A binder at this site has to meet charged and nonpolar groups side by side: glutamates, a lysine and a histidine lie among small or aliphatic residues, mostly on helices. The target is stage III sporulation protein D from Oscillospiraceae, possibly one domain of it, and the binder is a nanobody. All structures and outcomes here are computed, so they are plausible but untested predictions.

Target: MKERAVRLGEYIAEHGATVRSTARVFGISKSTVHKDISARLPAVQPALYEEVKAIIEKNKQERHIRGGMATKRKYAAQRQREQGR

Starting nanobody: QVQLVESGGGLVQAGGSLKVSCAASGRTFSKLSMAWFRQAPGKEREFVSGITFSGRTKYADSVKGRFTISRDNTKNTVSLQMDSLKPEDTAVYYCAASELFGYRGLRPENLDYWGQGTQVTVSS

Structure prediction before any mutation:
């Protein structure tokens, strides 16, 4: 059987998943996912770790971007209704 | 933003070998996931092989053990070494790329950049 850190890493790499969503799917805490990914995965599968780390970082950046874009879209849509489009 | 140019296609007899290569130009080749697809006349385009930015590989079952994908980040190329070629390997081979990380970046719906293809013909 594959080690848990590998199973977590593979799930993240396949789905582009967040630490939070991965923890939910696996029924474990976010801190447990983080520990497995940061401490164990690099030792067992370094190439998978590099992908997982890049995905987690991109998800953090995209969460910030998505928040800003959602706010811009909300204001743009409201402005159009107020102006009659 | 990324341009892909395939080379190395040609005519080869069954049992022979051929290497196709894909040169990427533009930004950040080292961050791209790269894949080879192929399409024979009258058939759907199908996945052949892929390689993630960190070097993890994936192969279609029909080519496992015969094809080897590799990447060279200093030359901005990905290559597919094709050994033990069969007539059913005859197709146009397309290089494709994604900015998505992991194996999901190798799925056709996530590949944003495509080359024009190179013909590989395997005679019996």
């Amino acid at each position: 059987m594959k080690e848990r850190a590998v199973r977590l890493g593979e799930y993240i790499a396949e789905h582009g998943a967040t630490v939070r969503s991965t923890a939910r799917v696996f029924g474990i805490s976010k801190s447990t996912v983080h520990k497995d990914i940061s401490a164990r995965l690099p030792a067992v599968q370094p190439a998978l770790y590099e992908e997982v780390k890049a995905i987690i970082e991109k998800n953090k950046q995209e969460r910030h971007i998505r928040g800003g874009m959602a706010t811009k879209r909300k204001y743009a849509a409201q402005r159009q209704r107020e102006q009659g489009r | 933003q990324v341009q892909l140019v395939e080379s190395g296609g040609g005519l080869v007899q069954a049992g022979g070998s051929l290497k196709v290569s894909c040169a990427a130009s533009g930004r950040t080749f080292s961050k791209l996931s790269m894949a080879w697809f192929r399409q024979a006349p009258g058939k759907e385009r199908e996945f052949v092989s892929g390689i993630t930015f960190s070097g993890r590989t994936k192969y279609a079952d029909s080519v496992k053990g015969r094809f080897t994908i590799s990447r060279d980040n200093t030359k901005n190329t990905v290559s597919l070494q094709m050994d033990s070629l069969k007539p059913e390997d005859t197709a146009v081979y397309y290089c494709a790329a994604s900015e998505l990380f992991g194996y999901r970046g190798l799925r056709p719906e996530n590949l944003d950049y495509w080359g024009q293809g190179t013909q590989v013909t395997v005679s019996s």

Numbering runs sequentially along each chain, without an antibody scheme. Mutations are always in the binder, and the residues they contact belong to the target. Each trial is compared with the working design, the best so far.

The first trial combines F53W, S54D, Y103H and R104Q. In CDR2, F53 rests on the target's E50, E51 and A54, while S54 hydrogen-bonds to E51 and the A47 backbone. In CDR3, Y103 grazes A13 and E14, and R104 lies against E14, H15 and G16. The set is predicted to underperform the starting design badly, with no reliable pose. An aspartate beside E51 may be repelled, though no mutation can be singled out.

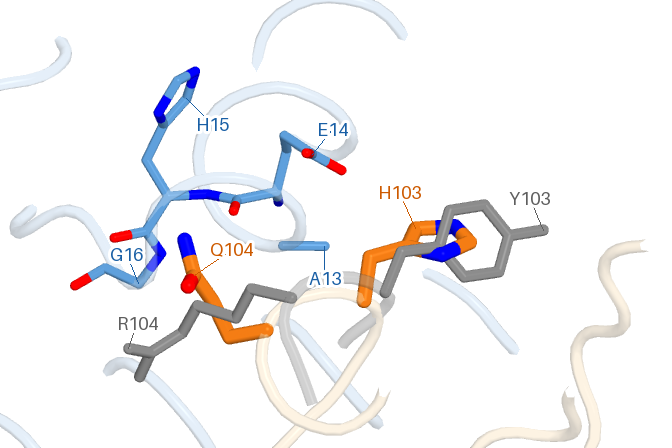
R104Q and Y103H overlaid on the earlier pose near target A13 to G16, with old side chains gray, new ones orange and target residues blue. Dashes in these pictures mark polar contacts in a single prediction; the text counts only contacts that most of the models share.

Next come K58R, L100F, Y103F and R104G. The binder's K58 and L100 have no lasting contacts, while Y103 and R104 sit by the target's A13 to G16 stretch. According to the model, these mutations increase binding, and all are kept. R58 forms a salt bridge with E14, F100 meets G16, and the backbones of F103 and G104 both hydrogen-bond to that of A13. The added charge pair and the closer backbone fit could each contribute.

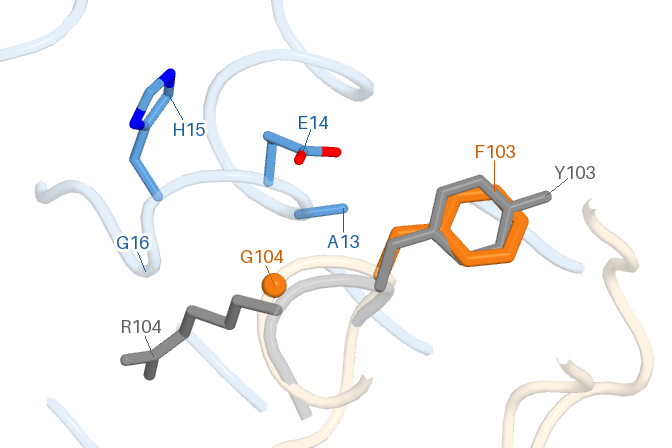
R104G and Y103F beside target A13, E14, H15 and G16.

T52S and F103V alter a threonine that hydrogen-bonds to and presses against E51, and a phenylalanine whose backbone pairs with A13. The variant is expected to fall far short of the working design. S52 keeps both contacts, but the pose shifts and V103 only brushes E51. G102 takes over the A13 bond, and F100 and F101 find other partners, at the cost of the R58 salt bridge and F101's hold on A54 and I55. The β-branched valine may reshape the loop.

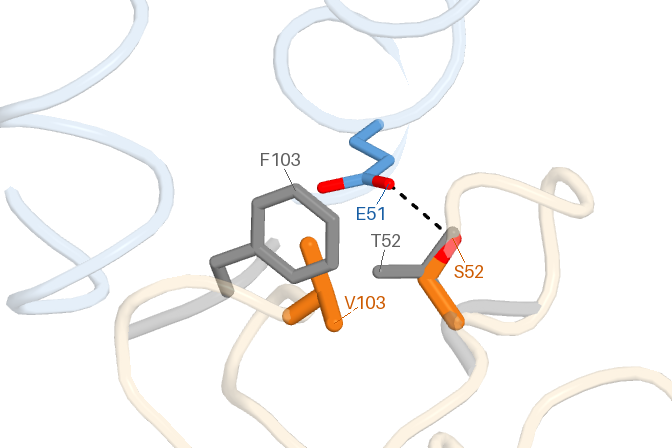
T52S and F103V near target E51, with the old binder overlaid on the new pose.

T52I, S54N, R56M and R58N all fall in CDR2. T52 and S54 hydrogen-bond to E51, R56 forms a salt bridge with it while lying on A47 and L48, and R58 pairs with E14. Frankly, the mutant looks like a long step backward in the model, which finds no dependable pose. Removing two hydroxyls and two positive charges probably leaves the glutamates poorly partnered.

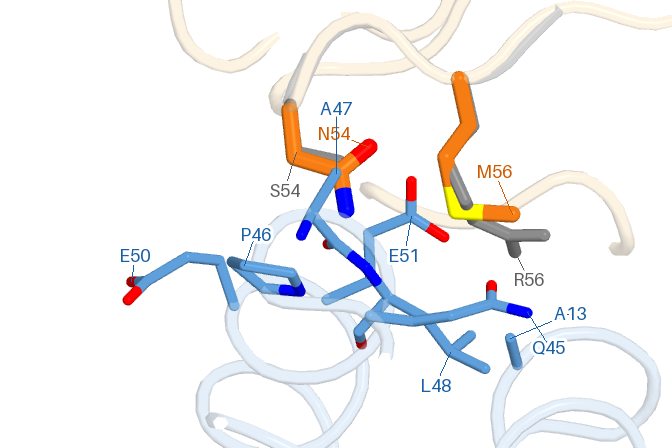
S54N and R56M overlaid on the earlier pose near target A47, L48, E50 and E51.

T28A changes a CDR1 residue with no steady contact, and G104F changes a glycine whose backbone bonds to A13. The pair is predicted to outperform the working design by a wide margin, and both are carried forward. F104 keeps that bond and covers E14, H15 and G16. Elsewhere, R56 packs against E51, F100 reaches the target's K58, and R107 hydrogen-bonds to H15. Since A28 still makes no contact, the ring is the likelier cause, though it is not tested alone.

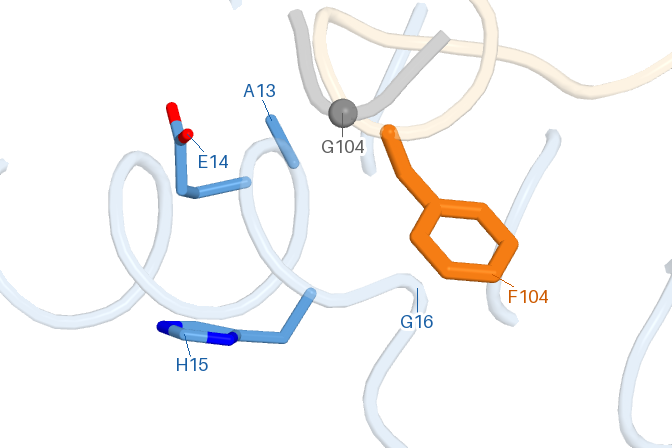
G104F beside target A13, E14, H15 and G16.

G102S and F104A replace a glycine that skims A13, E51 and I55, and the ring over E14 to G16. The model indicates a sharp decrease in binding and gives no trustworthy pose. Alanine cannot cover the same surface. Glycine at 104 did support a pose, however, so crowding by serine at 102 may matter too.

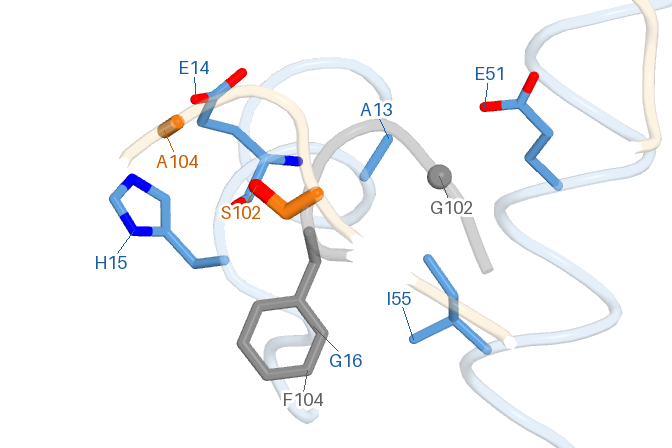
F104A and G102S overlaid on the earlier pose near target A13 to G16, E51 and I55.

Another trial brings together S54G, F100Y, F101Y and G102E. S54 bonds to A47 and E51, F100 leans on the target's K58, F101 covers A54, I55 and K58, and G102 lies near E51. Given these mutations, binding is expected to fall well below that of the working design, and no pose is convincing. A lost hydroxyl, more polar rings and an acid near E51 are all plausible causes.

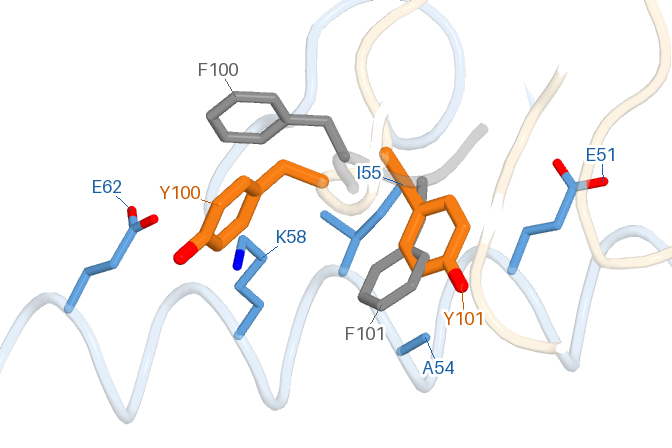
F101Y and F100Y overlaid on the earlier pose near target A54, I55 and K58.

R56N alone replaces the arginine that lies along A47, L48 and E51 and forms a salt bridge with E51. In the prediction, this mutant looks like a serious setback, without a settled pose. Short, neutral asparagine presumably supplies neither the charge nor the reach, and here the loss belongs to one position.

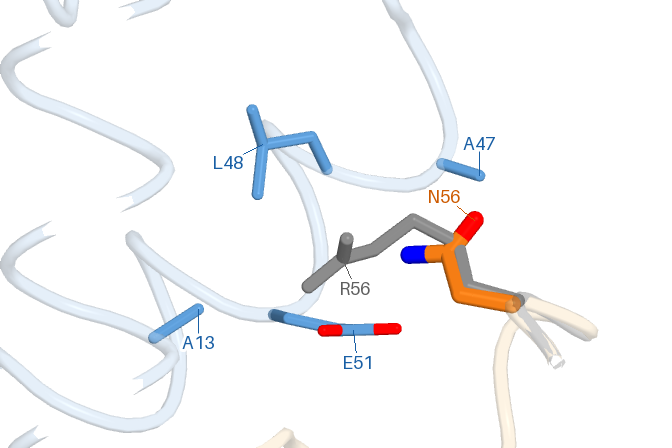
R56N overlaid on the earlier pose near target A13, A47, L48 and E51.

R56M, F100M, G102H and R107Y change that same arginine, the ring on the target's K58, the lightly contacting glycine, and an arginine that hydrogen-bonds to H15 and the E14 backbone. The predicted standing is far below the working design, with no reliable pose. Methionine has length but no charge, which fits a need for the E51 salt bridge, although the other mutations cloud that inference.

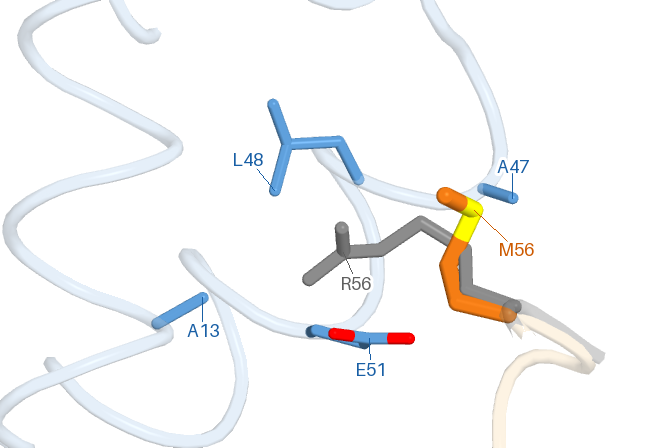
R56M overlaid on the earlier pose near target A13, A47, L48 and E51.

S54R and F104L replace the serine bonded to A47 and E51 and the ring spanning E14 to G16. According to the model, they greatly decrease binding and leave the pose uncertain. Arginine could complement nearby acids but may be too large for the serine's place, and leucine lacks a flat face.

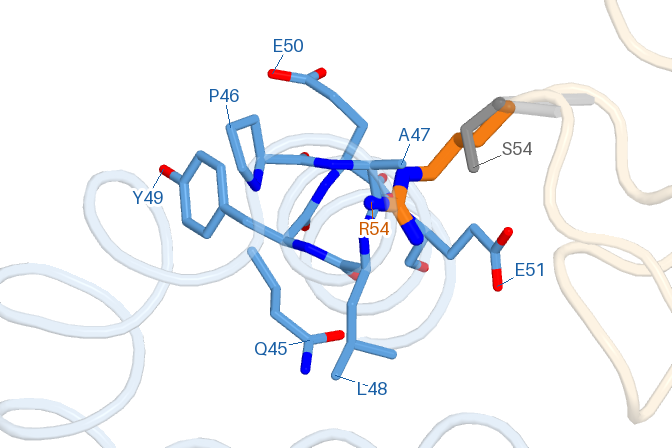
S54R overlaid on the earlier pose near target Q45 to E51.

F101V by itself changes the ring that covers the target's A54, I55 and K58. The variant is expected to trail the working design by a long way. V101 touches E51, A54 and I55 but misses K58, while F100 also loses K58 and F53 loses E50. A small hydrophobic group apparently cannot span this patch or support its neighbors.

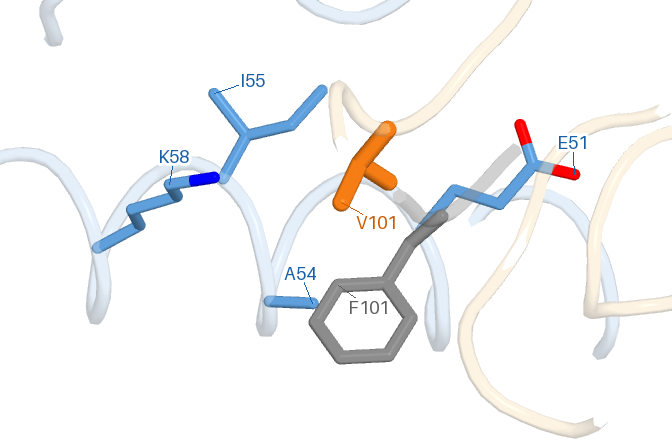
F101V beside target E51, A54, I55 and K58.

F53I, also alone, replaces the ring resting on E50, E51 and A54. The modelled mutant looks much worse, and no credible pose emerges. Isoleucine is still hydrophobic, so the likely need is for a broad, flat side chain across the helix.

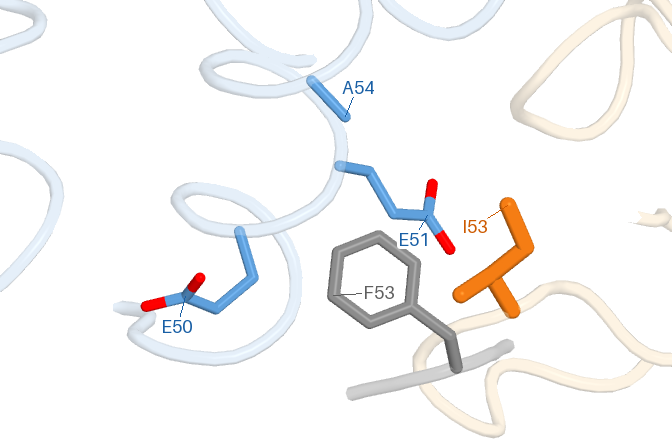
F53I beside target E50, E51 and A54.

L111M changes a CDR3 residue with no persistent target contact. It is predicted to outperform the working design and is kept. M111 makes no steady contact either, so the interface does not explain the gain.

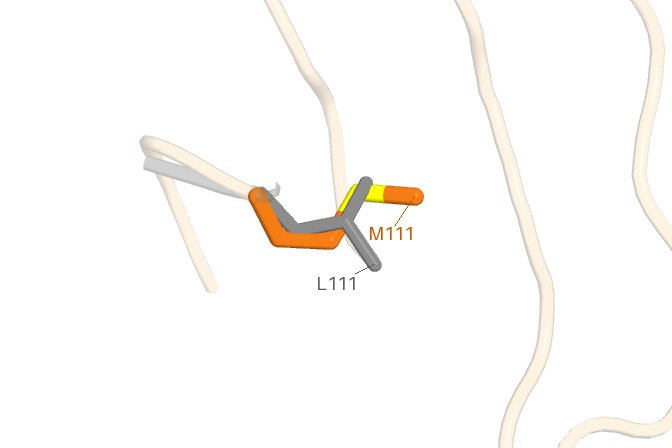
L111M, with no target residue close enough to be drawn.

R58Y, E99D, F101L and G102Y alter the salt bridge to E14, a glutamate that grazes the target's K58, the ring on A54, I55 and K58, and the adjacent glycine. The model has binding decrease steeply, with no dependable pose. Lost charge, reduced coverage at 101 and bulk at 102 may all contribute.

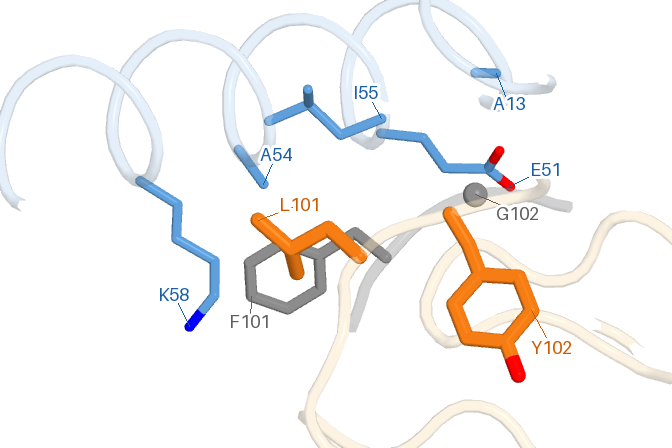
F101L and G102Y overlaid on the earlier pose near target A13, E51, A54, I55 and K58.

S33N changes a CDR1 residue with no steady contact, and comes with F101Y, F103L and F104R. F101 covers A54, I55 and K58, while F103 and F104 bond to the A13 backbone and touch E14, with F104 extending over H15 and G16. The variant is expected to fall far short, and its pose is unreliable. Arginine occupied 104 in the starting design, so the collapse probably involves the other mutations as well.

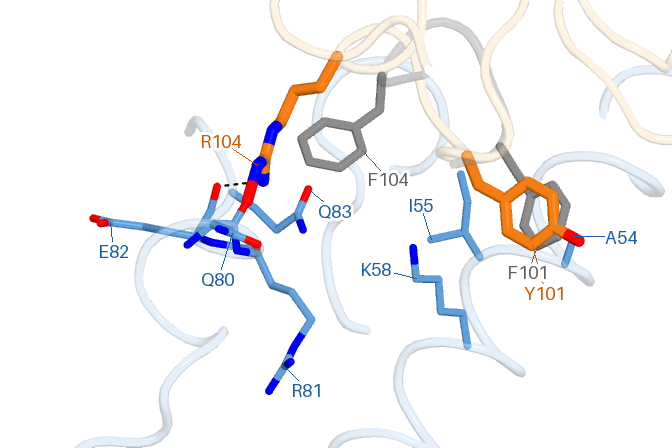
F104R and F101Y, shown with target A54, I55, K58 and Q80 to Q83.

R56Y and F100H replace the arginine paired with E51 and the ring on the target's K58. This mutant looks like a large step backward in the prediction. Y56 still lies on A47 and L48 and hydrogen-bonds to Q45, H100 keeps K58, and three binder backbone groups bond to E51. Yet the E51 salt bridge is gone, F104 loses E14, and R107 loses H15. Neutral hydrogen bonds seem a poor substitute for the charge pair, though H100 may share the blame.

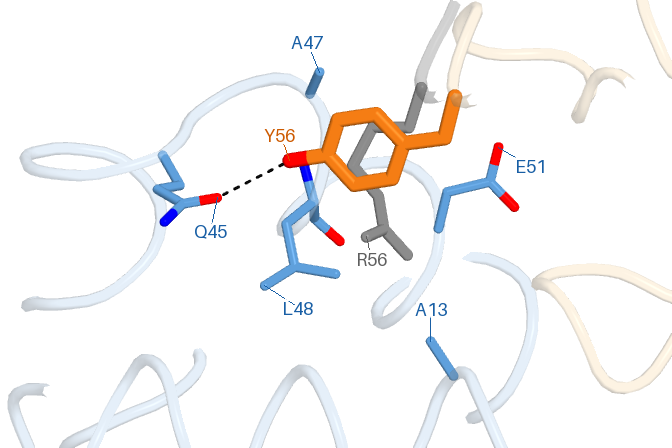
R56Y beside target A13, Q45, A47, L48 and E51.

The best design overall carries T28A, K58R, L100F, Y103F, R104F and L111M. It is predicted to bind far better than the start, with a confidently modelled interface.

Final design: QVQLVESGGGLVQAGGSLKVSCAASGRAFSKLSMAWFRQAPGKEREFVSGITFSGRTRYADSVKGRFTISRDNTKNTVSLQMDSLKPEDTAVYYCAASEFFGFFGLRPENMDYWGQGTQVTVSS

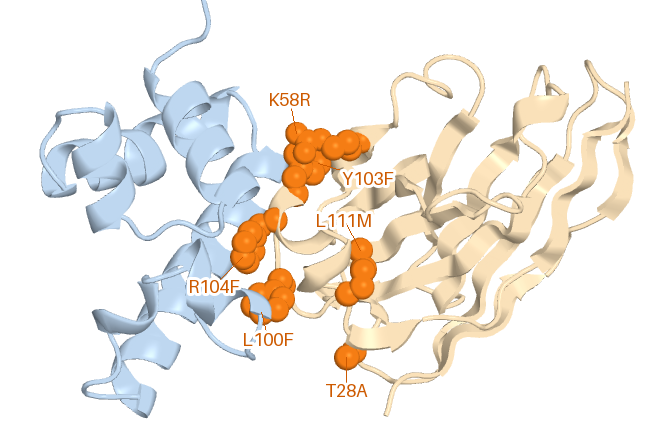
The whole final complex, with the target pale blue, the binder pale orange and side chains that differ from the start as orange spheres.

For this target, the predictions favor a binder that partners the glutamates and lays aromatic rings across the surface around them. In CDR2, hydroxyls at 52 and 54 and an arginine at 56 surround the target's E51, R58 pairs with E14, and F53 covers E50, E51 and A54. In CDR3, F100 and F101 cover the target's A54, I55 and K58. F103 and F104 pair their backbones with A13 and pack along E14 to G16, while R107 bonds to E14 and H15.

Single mutations give the firmest evidence, arguing against shortening and neutralizing R56 or trading F53 or F101 for a branched aliphatic residue. More tentatively, the predictions favor keeping glycine at 102, phenylalanine at 104 and a small hydroxyl at 54, and avoiding new acids near the target's E51. They also favor methionine at 111, for reasons the contacts do not show.